The binder covers a surface made mostly of loops, together with parts of helices and a strand, on a cyanobacterial Uma2 family endonuclease (the sequence may be one domain of it). The binder is an antibody Fv. All structures and binding outcomes here come from computer prediction, and none is measured.

Target sequence: MKTQGTGYATAITLTQKLLEKQLGDKVLVRSQLPIQLGDSQPKSAIAVVVPDVLRYAGSHPVASEIYLLIEIADNNTLANDCEILGKRYARSKIEEYWVLDINGRQLHVFREPADDGYQSQMILSEDATVAILAFSNCTFTVREMLQP

Starting design: VH: DVQLQESGPSLVKPSQTLSLTCSVTGDSITNAAWSWIRKFPGNRLEYMGFVLILGSAYYNPSLKSRISITRDTSKNQYYLDLNSVTTEDTATYYCANDLLEYWGQGTLVTVSA VL: DIVLTQSPATLSVTPGNSVSLSCRASQSVENYLHWYQQKSHESPRLLIKYASYRESGIPSRFSGSGSGTDFTLSINSVETEDFGMYFCQQDLGILFTFGGGTKLEIK

The two are predicted to dock like this:
Amino acid sequence: MKTQGTGYATAITLTQKLLEKQLGDKVLVRSQLPIQLGDSQPKSAIAVVVPDVLRYAGSHPVASEIYLLIEIADNNTLANDCEILGKRYARSKIEEYWVLDINGRQLHVFREPADDGYQSQMILSEDATVAILAFSNCTFTVREMLQP
Amino acid sequence: DVQLQESGPSLVKPSQTLSLTCSVTGDSITNAAWSWIRKFPGNRLEYMGFVLILGSAYYNPSLKSRISITRDTSKNQYYLDLNSVTTEDTATYYCANDLLEYWGQGTLVTVSA
Amino acid sequence: DIVLTQSPATLSVTPGNSVSLSCRASQSVENYLHWYQQKSHESPRLLIKYASYRESGIPSRFSGSGSGTDFTLSINSVETEDFGMYFCQQDLGILFTFGGGTKLEIK
Repeated sequence: MKTQGTGYATAITLTQKLLEKQLGDKVLVRSQLPIQLGDSQPKSAIAVVVPDVLRYAGSHPVASEIYLLIEIADNNTLANDCEILGKRYARSKIEEYWVLDINGRQLHVFREPADDGYQSQMILSEDATVAILAFSNCTFTVREMLQP
Repeated sequence: DVQLQESGPSLVKPSQTLSLTCSVTGDSITNAAWSWIRKFPGNRLEYMGFVLILGSAYYNPSLKSRISITRDTSKNQYYLDLNSVTTEDTATYYCANDLLEYWGQGTLVTVSA
Repeated sequence: DIVLTQSPATLSVTPGNSVSLSCRASQSVENYLHWYQQKSHESPRLLIKYASYRESGIPSRFSGSGSGTDFTLSINSVETEDFGMYFCQQDLGILFTFGGGTKLEIK
């Protein structure tokens, strides 16, 4: 279970606004709402999914409808979000997963899901640029997801 | 409603490439992942592989050197290519979504001289 | 490489009687085990997902149970329309596997 302290909430808000600005109606950005993984409905900090809102009126997004999941991690949750949730999401065929480390001011980028976890992992400093794999022409700086 | 329909040859000679098309209606193929499955004589089912929403594919290891699954988003179709076929590739081939909820009608492909 | 073993291979039953079909996995698949029916000249039809959840539109005489490695599909009071092939399928791994099937036929 994630705490909902002000650092966590600020990172969600900054990240949601950034993604909506950059991607517009190409996606739907969902914050702190369930996704459907097997028979369970875990909540993610942010899910970038296939539009539009009414697509999800009868069901939560499944893995094949998710372009990107983002978790917001602090010093207490970083290892779990990278290792435990990372393996869970990779097994579920989530193609791209980010963990934003708000204390370390870094972005962990996971790609290429497999049964034993993601086969690609990068750690980006706050000065680095990143794009979602599905929307490679839309880039932004990791710092934009973090409070100043 | 999502609907899938297979098309392609019903007869292929040994050593040739088996090529099948799945036409999808009711949703864009970029909104889901899509699978190929085959059923052999004797009713054994084999999951062949799938293509993800970004076009990356994952294949059954038993087929990995021979199989290719691709798609054309402008036609809303995805494809199976199986190289170097033998009579053991004779089967009914199905396309389906990744959760195997929606299946095509199936197409029998016979491999014989 | 998760192998699913179904038994029996063939099950003969008089309509009105109840039957159970077995599926065993070579390693735990948790509850990521699904059941399909395939009648002659038809595509497979999803019956039960995640071991025990009946798909919409499936008659209540079908039920599933089990977890881990041992799973059962039960058909209470078999009807003539129920004859055909039954397959289990797992999706715990990225690449799915199917059991070898059980043929349900009239006795």

The prefixes H: and L: mark the binder's heavy and light chains, and target residues carry no prefix. Numbering is sequential along each chain. At the start, the heavy chain reaches Val50, Arg55, Ser64, Tyr67 and Glu95, the light chain meets Gly38, Asp39, Arg91 and Asp115, and both touch Lys93. Each candidate is built on the running best, initially the starting design, and compared with it.

What does H:N31S/L:N31V/L:L92R do to binding?

Prediction: A large loss, so the starting design stays. H:Asn31 in CDR-H1 rests against Val50, L:Asn31 in CDR-L1 hydrogen-bonds to Asp39, and L:Leu92 in CDR-L3 lies against Arg91. The candidate cannot be placed reliably. Removing a hydrogen bond and putting a positive charge beside Arg91 are both plausible costs.

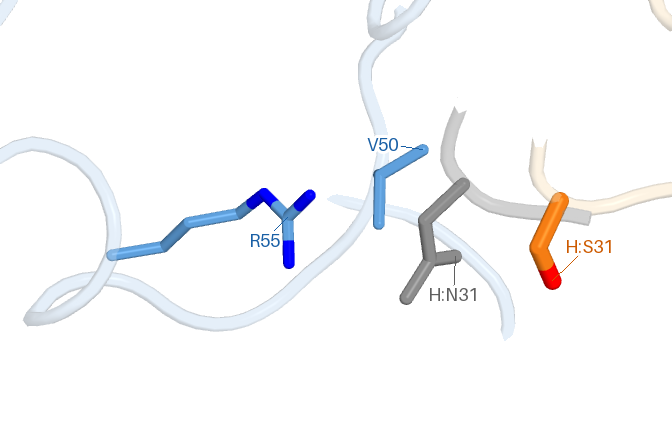
H:N31S near target Val50 and Arg55, with the old side chain gray, the new one orange and target residues blue. Throughout, dashed lines are the polar contacts of just the one model drawn; the description keeps to bonds found in a majority of the models.

How does H:I53L fare?

Prediction: The candidate is expected to be a stronger binder and becomes the running best. In CDR-H2, H:Ile53 touches Ser64 and Tyr67. Leucine keeps these and adds Glu65 and Ile66, while neighboring H:Leu54 gains contact with Tyr67. Branching farther from the backbone probably fits this stretch better.

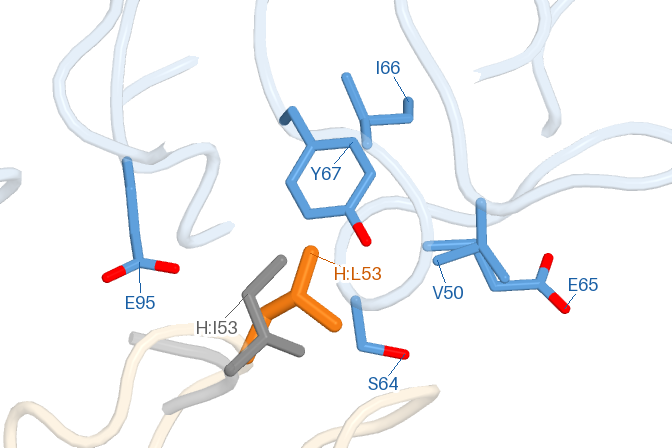
H:I53L with target Val50, Ser64, Glu65, Ile66, Tyr67 and Glu95.

What about L:Y32W/L:F96L?

Prediction: The pair is predicted to be neutral and is not kept. Tryptophan lies against Gly38 in CDR-L1, as tyrosine does. In CDR-L3, leucine only grazes Lys93, which L:Phe96 leans on, suggesting that this ring is dispensable unless the mutations offset each other.

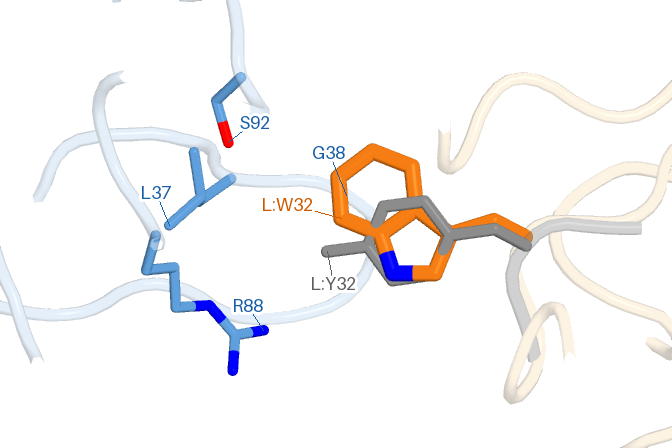
L:Y32W with target Leu37, Gly38, Arg88 and Ser92.

What follows from H:L54H/L:Y32S?

Prediction: Predicted affinity is far lower, and both are dropped. H:Leu54 nestles among Tyr67, Glu95, Leu133 and Ala134, and L:Tyr32 covers Gly38. No dependable complex emerges for the candidate. Polar histidine may suit that largely hydrophobic patch poorly, and serine may leave Gly38 uncovered.

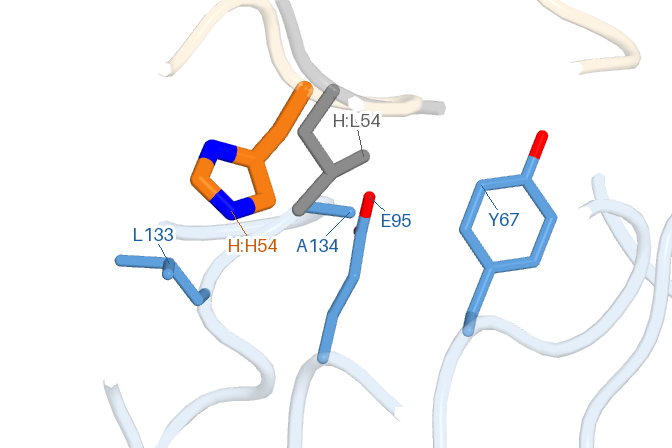
H:L54H with target Tyr67, Glu95, Leu133 and Ala134.

How does the design respond to L:Y32F/L:L92P?

Prediction: The pair is predicted to be very harmful and is discarded. The original residues contact Gly38 and Arg91, respectively, but the candidate's position is too uncertain to assign contacts. Phenylalanine removes only a hydroxyl, whereas proline constrains the backbone and could distort CDR-L3. Neither is tested alone.

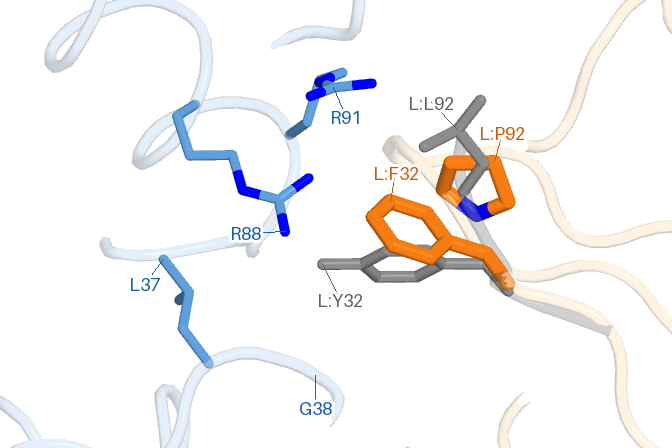
L:Y32F/L:L92P overlaid on the earlier design's pose, with target Leu37, Gly38, Arg88 and Arg91.

What is the effect of H:N31F?

Prediction: The candidate is expected to be a much weaker binder and is set aside. H:Asn31 touches Val50 and Arg55, but phenylalanine keeps only Val50. The H:Asp27 salt bridge to Arg55 disappears, and H:Leu53 loses Ser64 and Glu65. The bulky ring seems to disturb its neighbors.

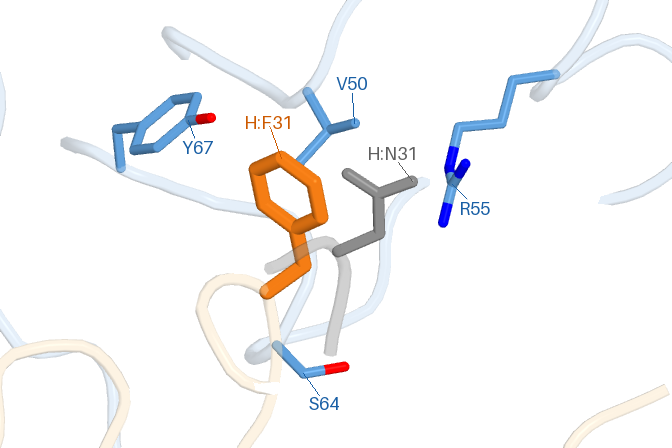
H:N31F with target Val50, Arg55, Ser64 and Tyr67.

Where does H:A32G/H:D98N lead?

Prediction: To a predicted gain, and both are carried forward. Position 32 in CDR-H1 only brushes Ser64, before and after. In CDR-H3, H:Asp98 hydrogen-bonds to Ser64, whereas asparagine gives up that bond and sits at the fringe of Lys93. These contacts do not explain the gain.

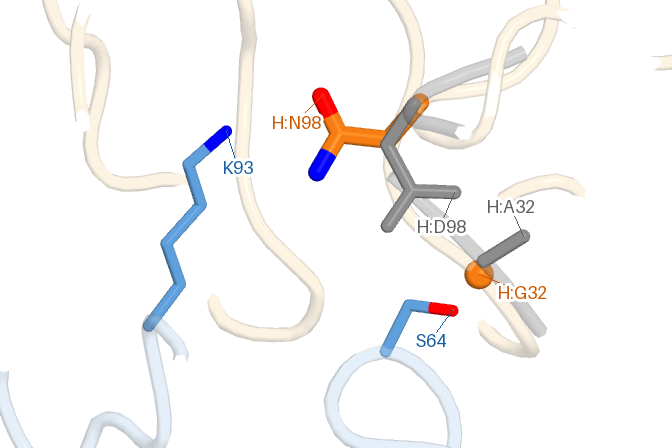
H:A32G/H:D98N with target Ser64 and Lys93.

What does H:N31F do with H:Gly32 beside it?

Prediction: It is predicted to be deleterious, so asparagine stays. The ring keeps Val50 and adds Tyr67, and hydrogen bonds form between the H:Gly32 and Ser64 backbones and between H:Ser56 and Glu95. However, the H:Asp27 salt bridge breaks again and H:Leu53 loses Glu65 and Ile66, which apparently outweighs the additions.

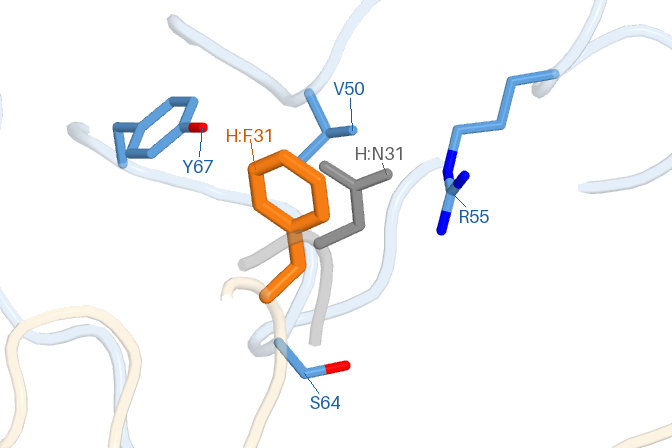
H:N31F with target Val50, Arg55, Ser64 and Tyr67.

How about H:L99E/L:L92F?

Prediction: Predicted affinity is higher, making this the running best. In CDR-H3, leucine's contact with Val62 gives way to a glutamate hydrogen bond with Ser64. L:Phe92 keeps leucine's contact with Arg91 and adds a backbone hydrogen bond to it. L:Ile94 also reaches Arg91, and H:Ser56 bonds to Glu95. Aromatic rings often pair well with arginine, but either mutation could drive the gain.

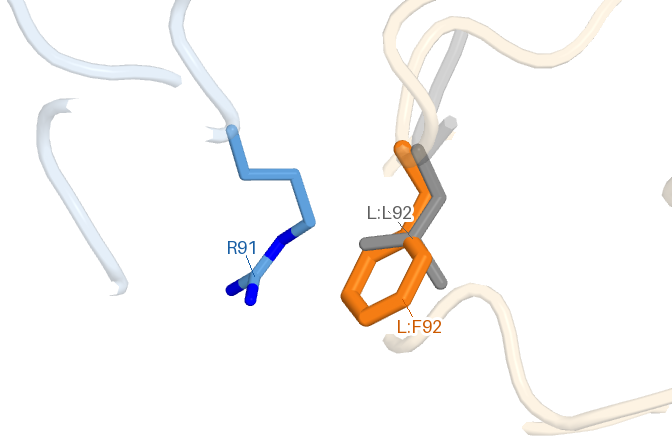
L:L92F with target Arg91.

What comes of H:F50L/L:F96E?

Prediction: The pair is predicted to be beneficial and is kept. Both phenylalanines press against Lys93. H:Leu50 in CDR-H2 largely withdraws, while L:Glu96 forms a salt bridge with the lysine. H:Asn98 now touches Ser64 and L:Tyr53 bonds to Asp39, though H:Leu52 loses Lys93 and H:Leu53 loses a backbone bond to Glu95. Charge pairing is a likely contributor, although it is not isolated.

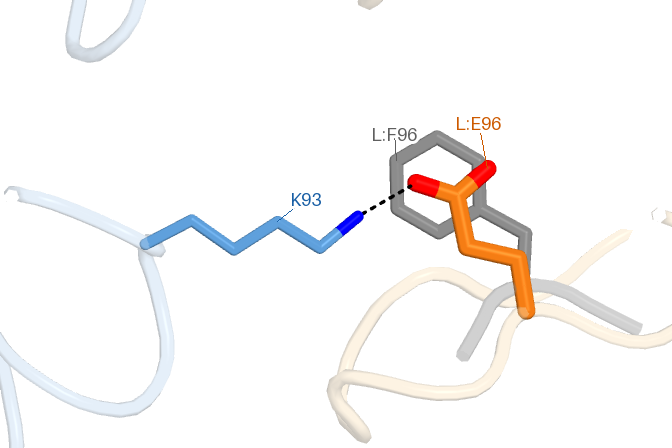
L:F96E with target Lys93.

What does H:L50Y change?

Prediction: It brings a predicted loss, and leucine remains. Tyrosine makes fuller contact with Lys93 than leucine does, but H:Asn98 loses Ser64. The hydroxyl-bearing ring may crowd its surroundings, so more contact need not mean a better fit.

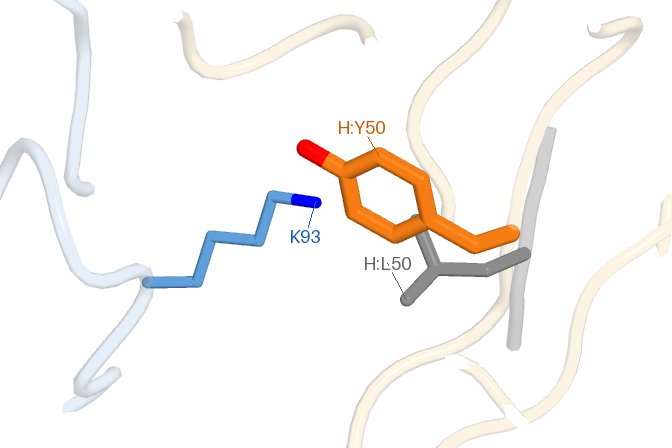
H:L50Y with target Lys93.

How does H:I29V/H:L52S/L:G93S compare?

Prediction: This candidate is expected to be a stronger binder and takes over as the running best. Position 29 in CDR-H1 has no stable target contact either way. H:Ser52 hydrogen-bonds to Glu95, which leucine merely touches, and L:Ser93 bonds to Asp115, which glycine hardly reaches. Small hydroxyl side chains plausibly suit these carboxylates.

Elsewhere, H:Leu50 settles against Lys93, H:Asn98 bonds to that lysine, and H:Leu53 gains contact with Ser64. L:Tyr53 loses its bond to Asp39, and L:Ile94 leaves Arg91.

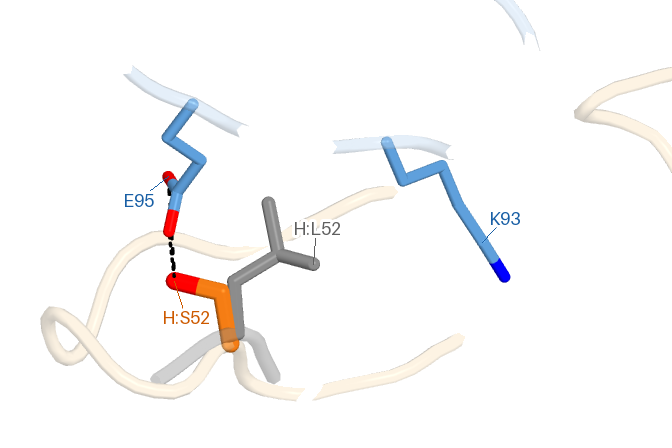
H:L52S with target Lys93 and Glu95.

What happens with H:L53M?

Prediction: Predicted affinity is lower, so leucine is retained. Methionine still spans Ser64 through Tyr67 but misses Val50. The H:Ser52 bond to Glu95 is lost, although L:Tyr53 regains its bond to Asp39. A flexible, unbranched side chain may seat CDR-H2 less well.

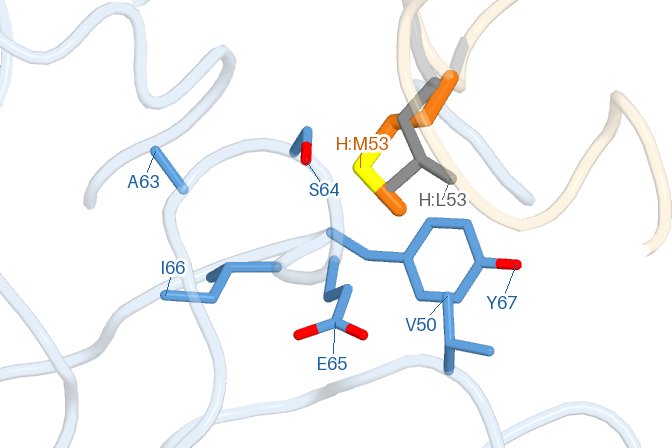
H:L53M with target Val50 and Ala63 through Tyr67.

What is the result of H:N31V/L:E30W/L:Y53T?

Prediction: The combination is predicted to be harmful and is left out. Valine keeps Val50 and Arg55 but lacks the backbone hydrogen bond that H:Asn31 makes with Arg55. L:Glu30 in CDR-L1 skims Arg91 and L:Tyr53 in CDR-L2 rests on Asp39, while neither replacement holds a lasting contact. Any of these changes could contribute.

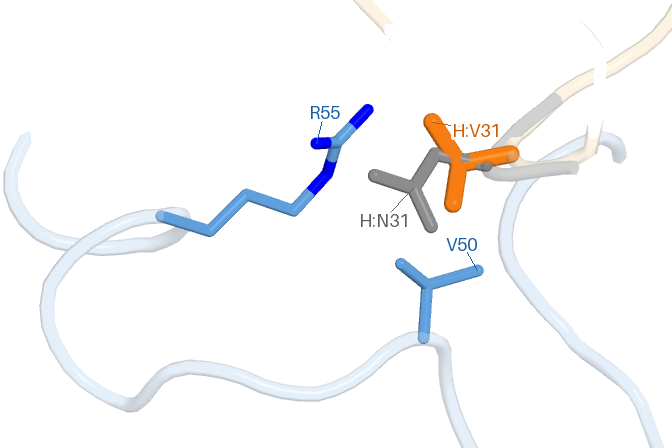
H:N31V with target Val50 and Arg55.

How does H:G32D/H:L50F turn out?

Prediction: Predicted affinity is essentially unchanged, and the running best stands. Unlike glycine, H:Asp32 hydrogen-bonds to Ser64, but H:Glu99 loses its own bond there. Phenylalanine contacts Lys93 as leucine does. H:Tyr58 leaves Pro113 to bond with Glu95, and L:Tyr53 bonds to Asp39. The gains and losses appear to cancel.

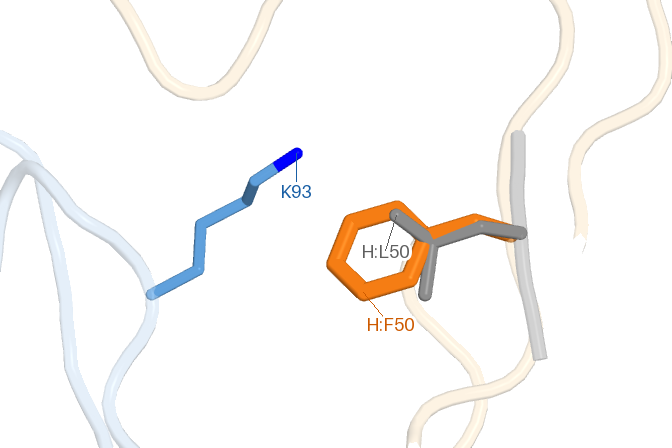
H:L50F with target Lys93.

What does H:N31H/H:G32A do?

Prediction: The pair is predicted to be harmless but offers no gain, and is not adopted. Histidine keeps Val50 and the backbone bond with Arg55, though it no longer rests against that arginine. Alanine, like glycine, scarcely reaches Ser64, and H:Tyr58 gains contact and a hydrogen bond with Glu95. Preserving the Arg55 bond may explain the tolerance.

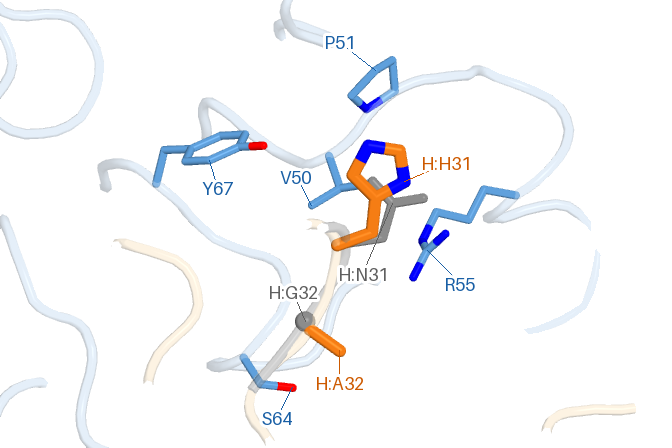
H:N31H/H:G32A with target Val50, Pro51, Arg55, Ser64 and Tyr67.

The best design overall is the H:I29V/H:L52S/L:G93S candidate, which also inherits H:I53L, H:A32G/H:D98N, H:L99E/L:L92F and H:F50L/L:F96E. It is expected to be a much stronger binder than the starting design, and its interface is modelled with confidence.

Final design: VH: DVQLQESGPSLVKPSQTLSLTCSVTGDSVTNGAWSWIRKFPGNRLEYMGLVSLLGSAYYNPSLKSRISITRDTSKNQYYLDLNSVTTEDTATYYCANNELEYWGQGTLVTVSA VL: DIVLTQSPATLSVTPGNSVSLSCRASQSVENYLHWYQQKSHESPRLLIKYASYRESGIPSRFSGSGSGTDFTLSINSVETEDFGMYFCQQDFSILETFGGGTKLEIK

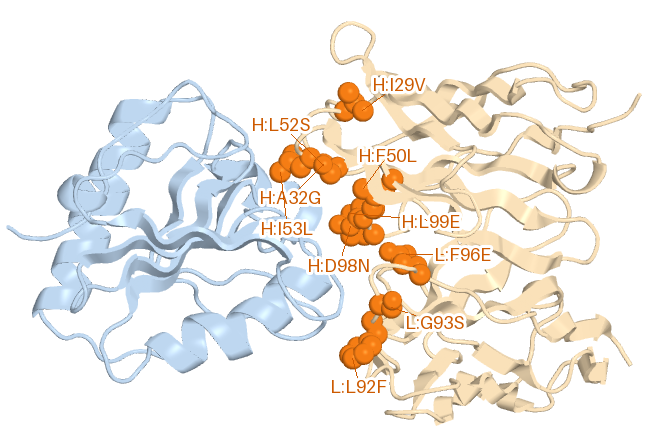
The whole final complex, with the target pale blue, the binder pale orange and side chains that differ from the start as orange spheres.

For this target, the predictions favor a hydrophobic CDR-H2 tip supported by polar contacts. H:Leu53 lies across Val50 and Ser64 through Tyr67, outperforming isoleucine and methionine, while H:Leu54 covers Tyr67, Leu133 and Ala134. Charged target residues are best met with complementary partners: H:Asp27 for Arg55, L:Glu96 and H:Asn98 for Lys93, H:Ser52 for Glu95, L:Ser93 for Asp115, and L:Asn31 for Asp39. H:Glu99 accepts a hydrogen bond from Ser64, and H:Asn31 holds Val50 and Arg55. Aromatic L:Phe92 lies against Arg91, L:Tyr32 and L:Tyr50 cover Gly38, and L:Ile94 spans Lys93, Ala114 and Asp115. Many of these choices arrive in groups or are never varied, so their separate worth is uncertain.

The predictions most clearly disfavor H:Phe31, H:Tyr50 and H:Met53, each tested alone. H:His54, L:Ser32 or L:Phe32, L:Val31, L:Arg92 or L:Pro92, and H:Ser31 appear only in combinations with large predicted losses, and warrant caution.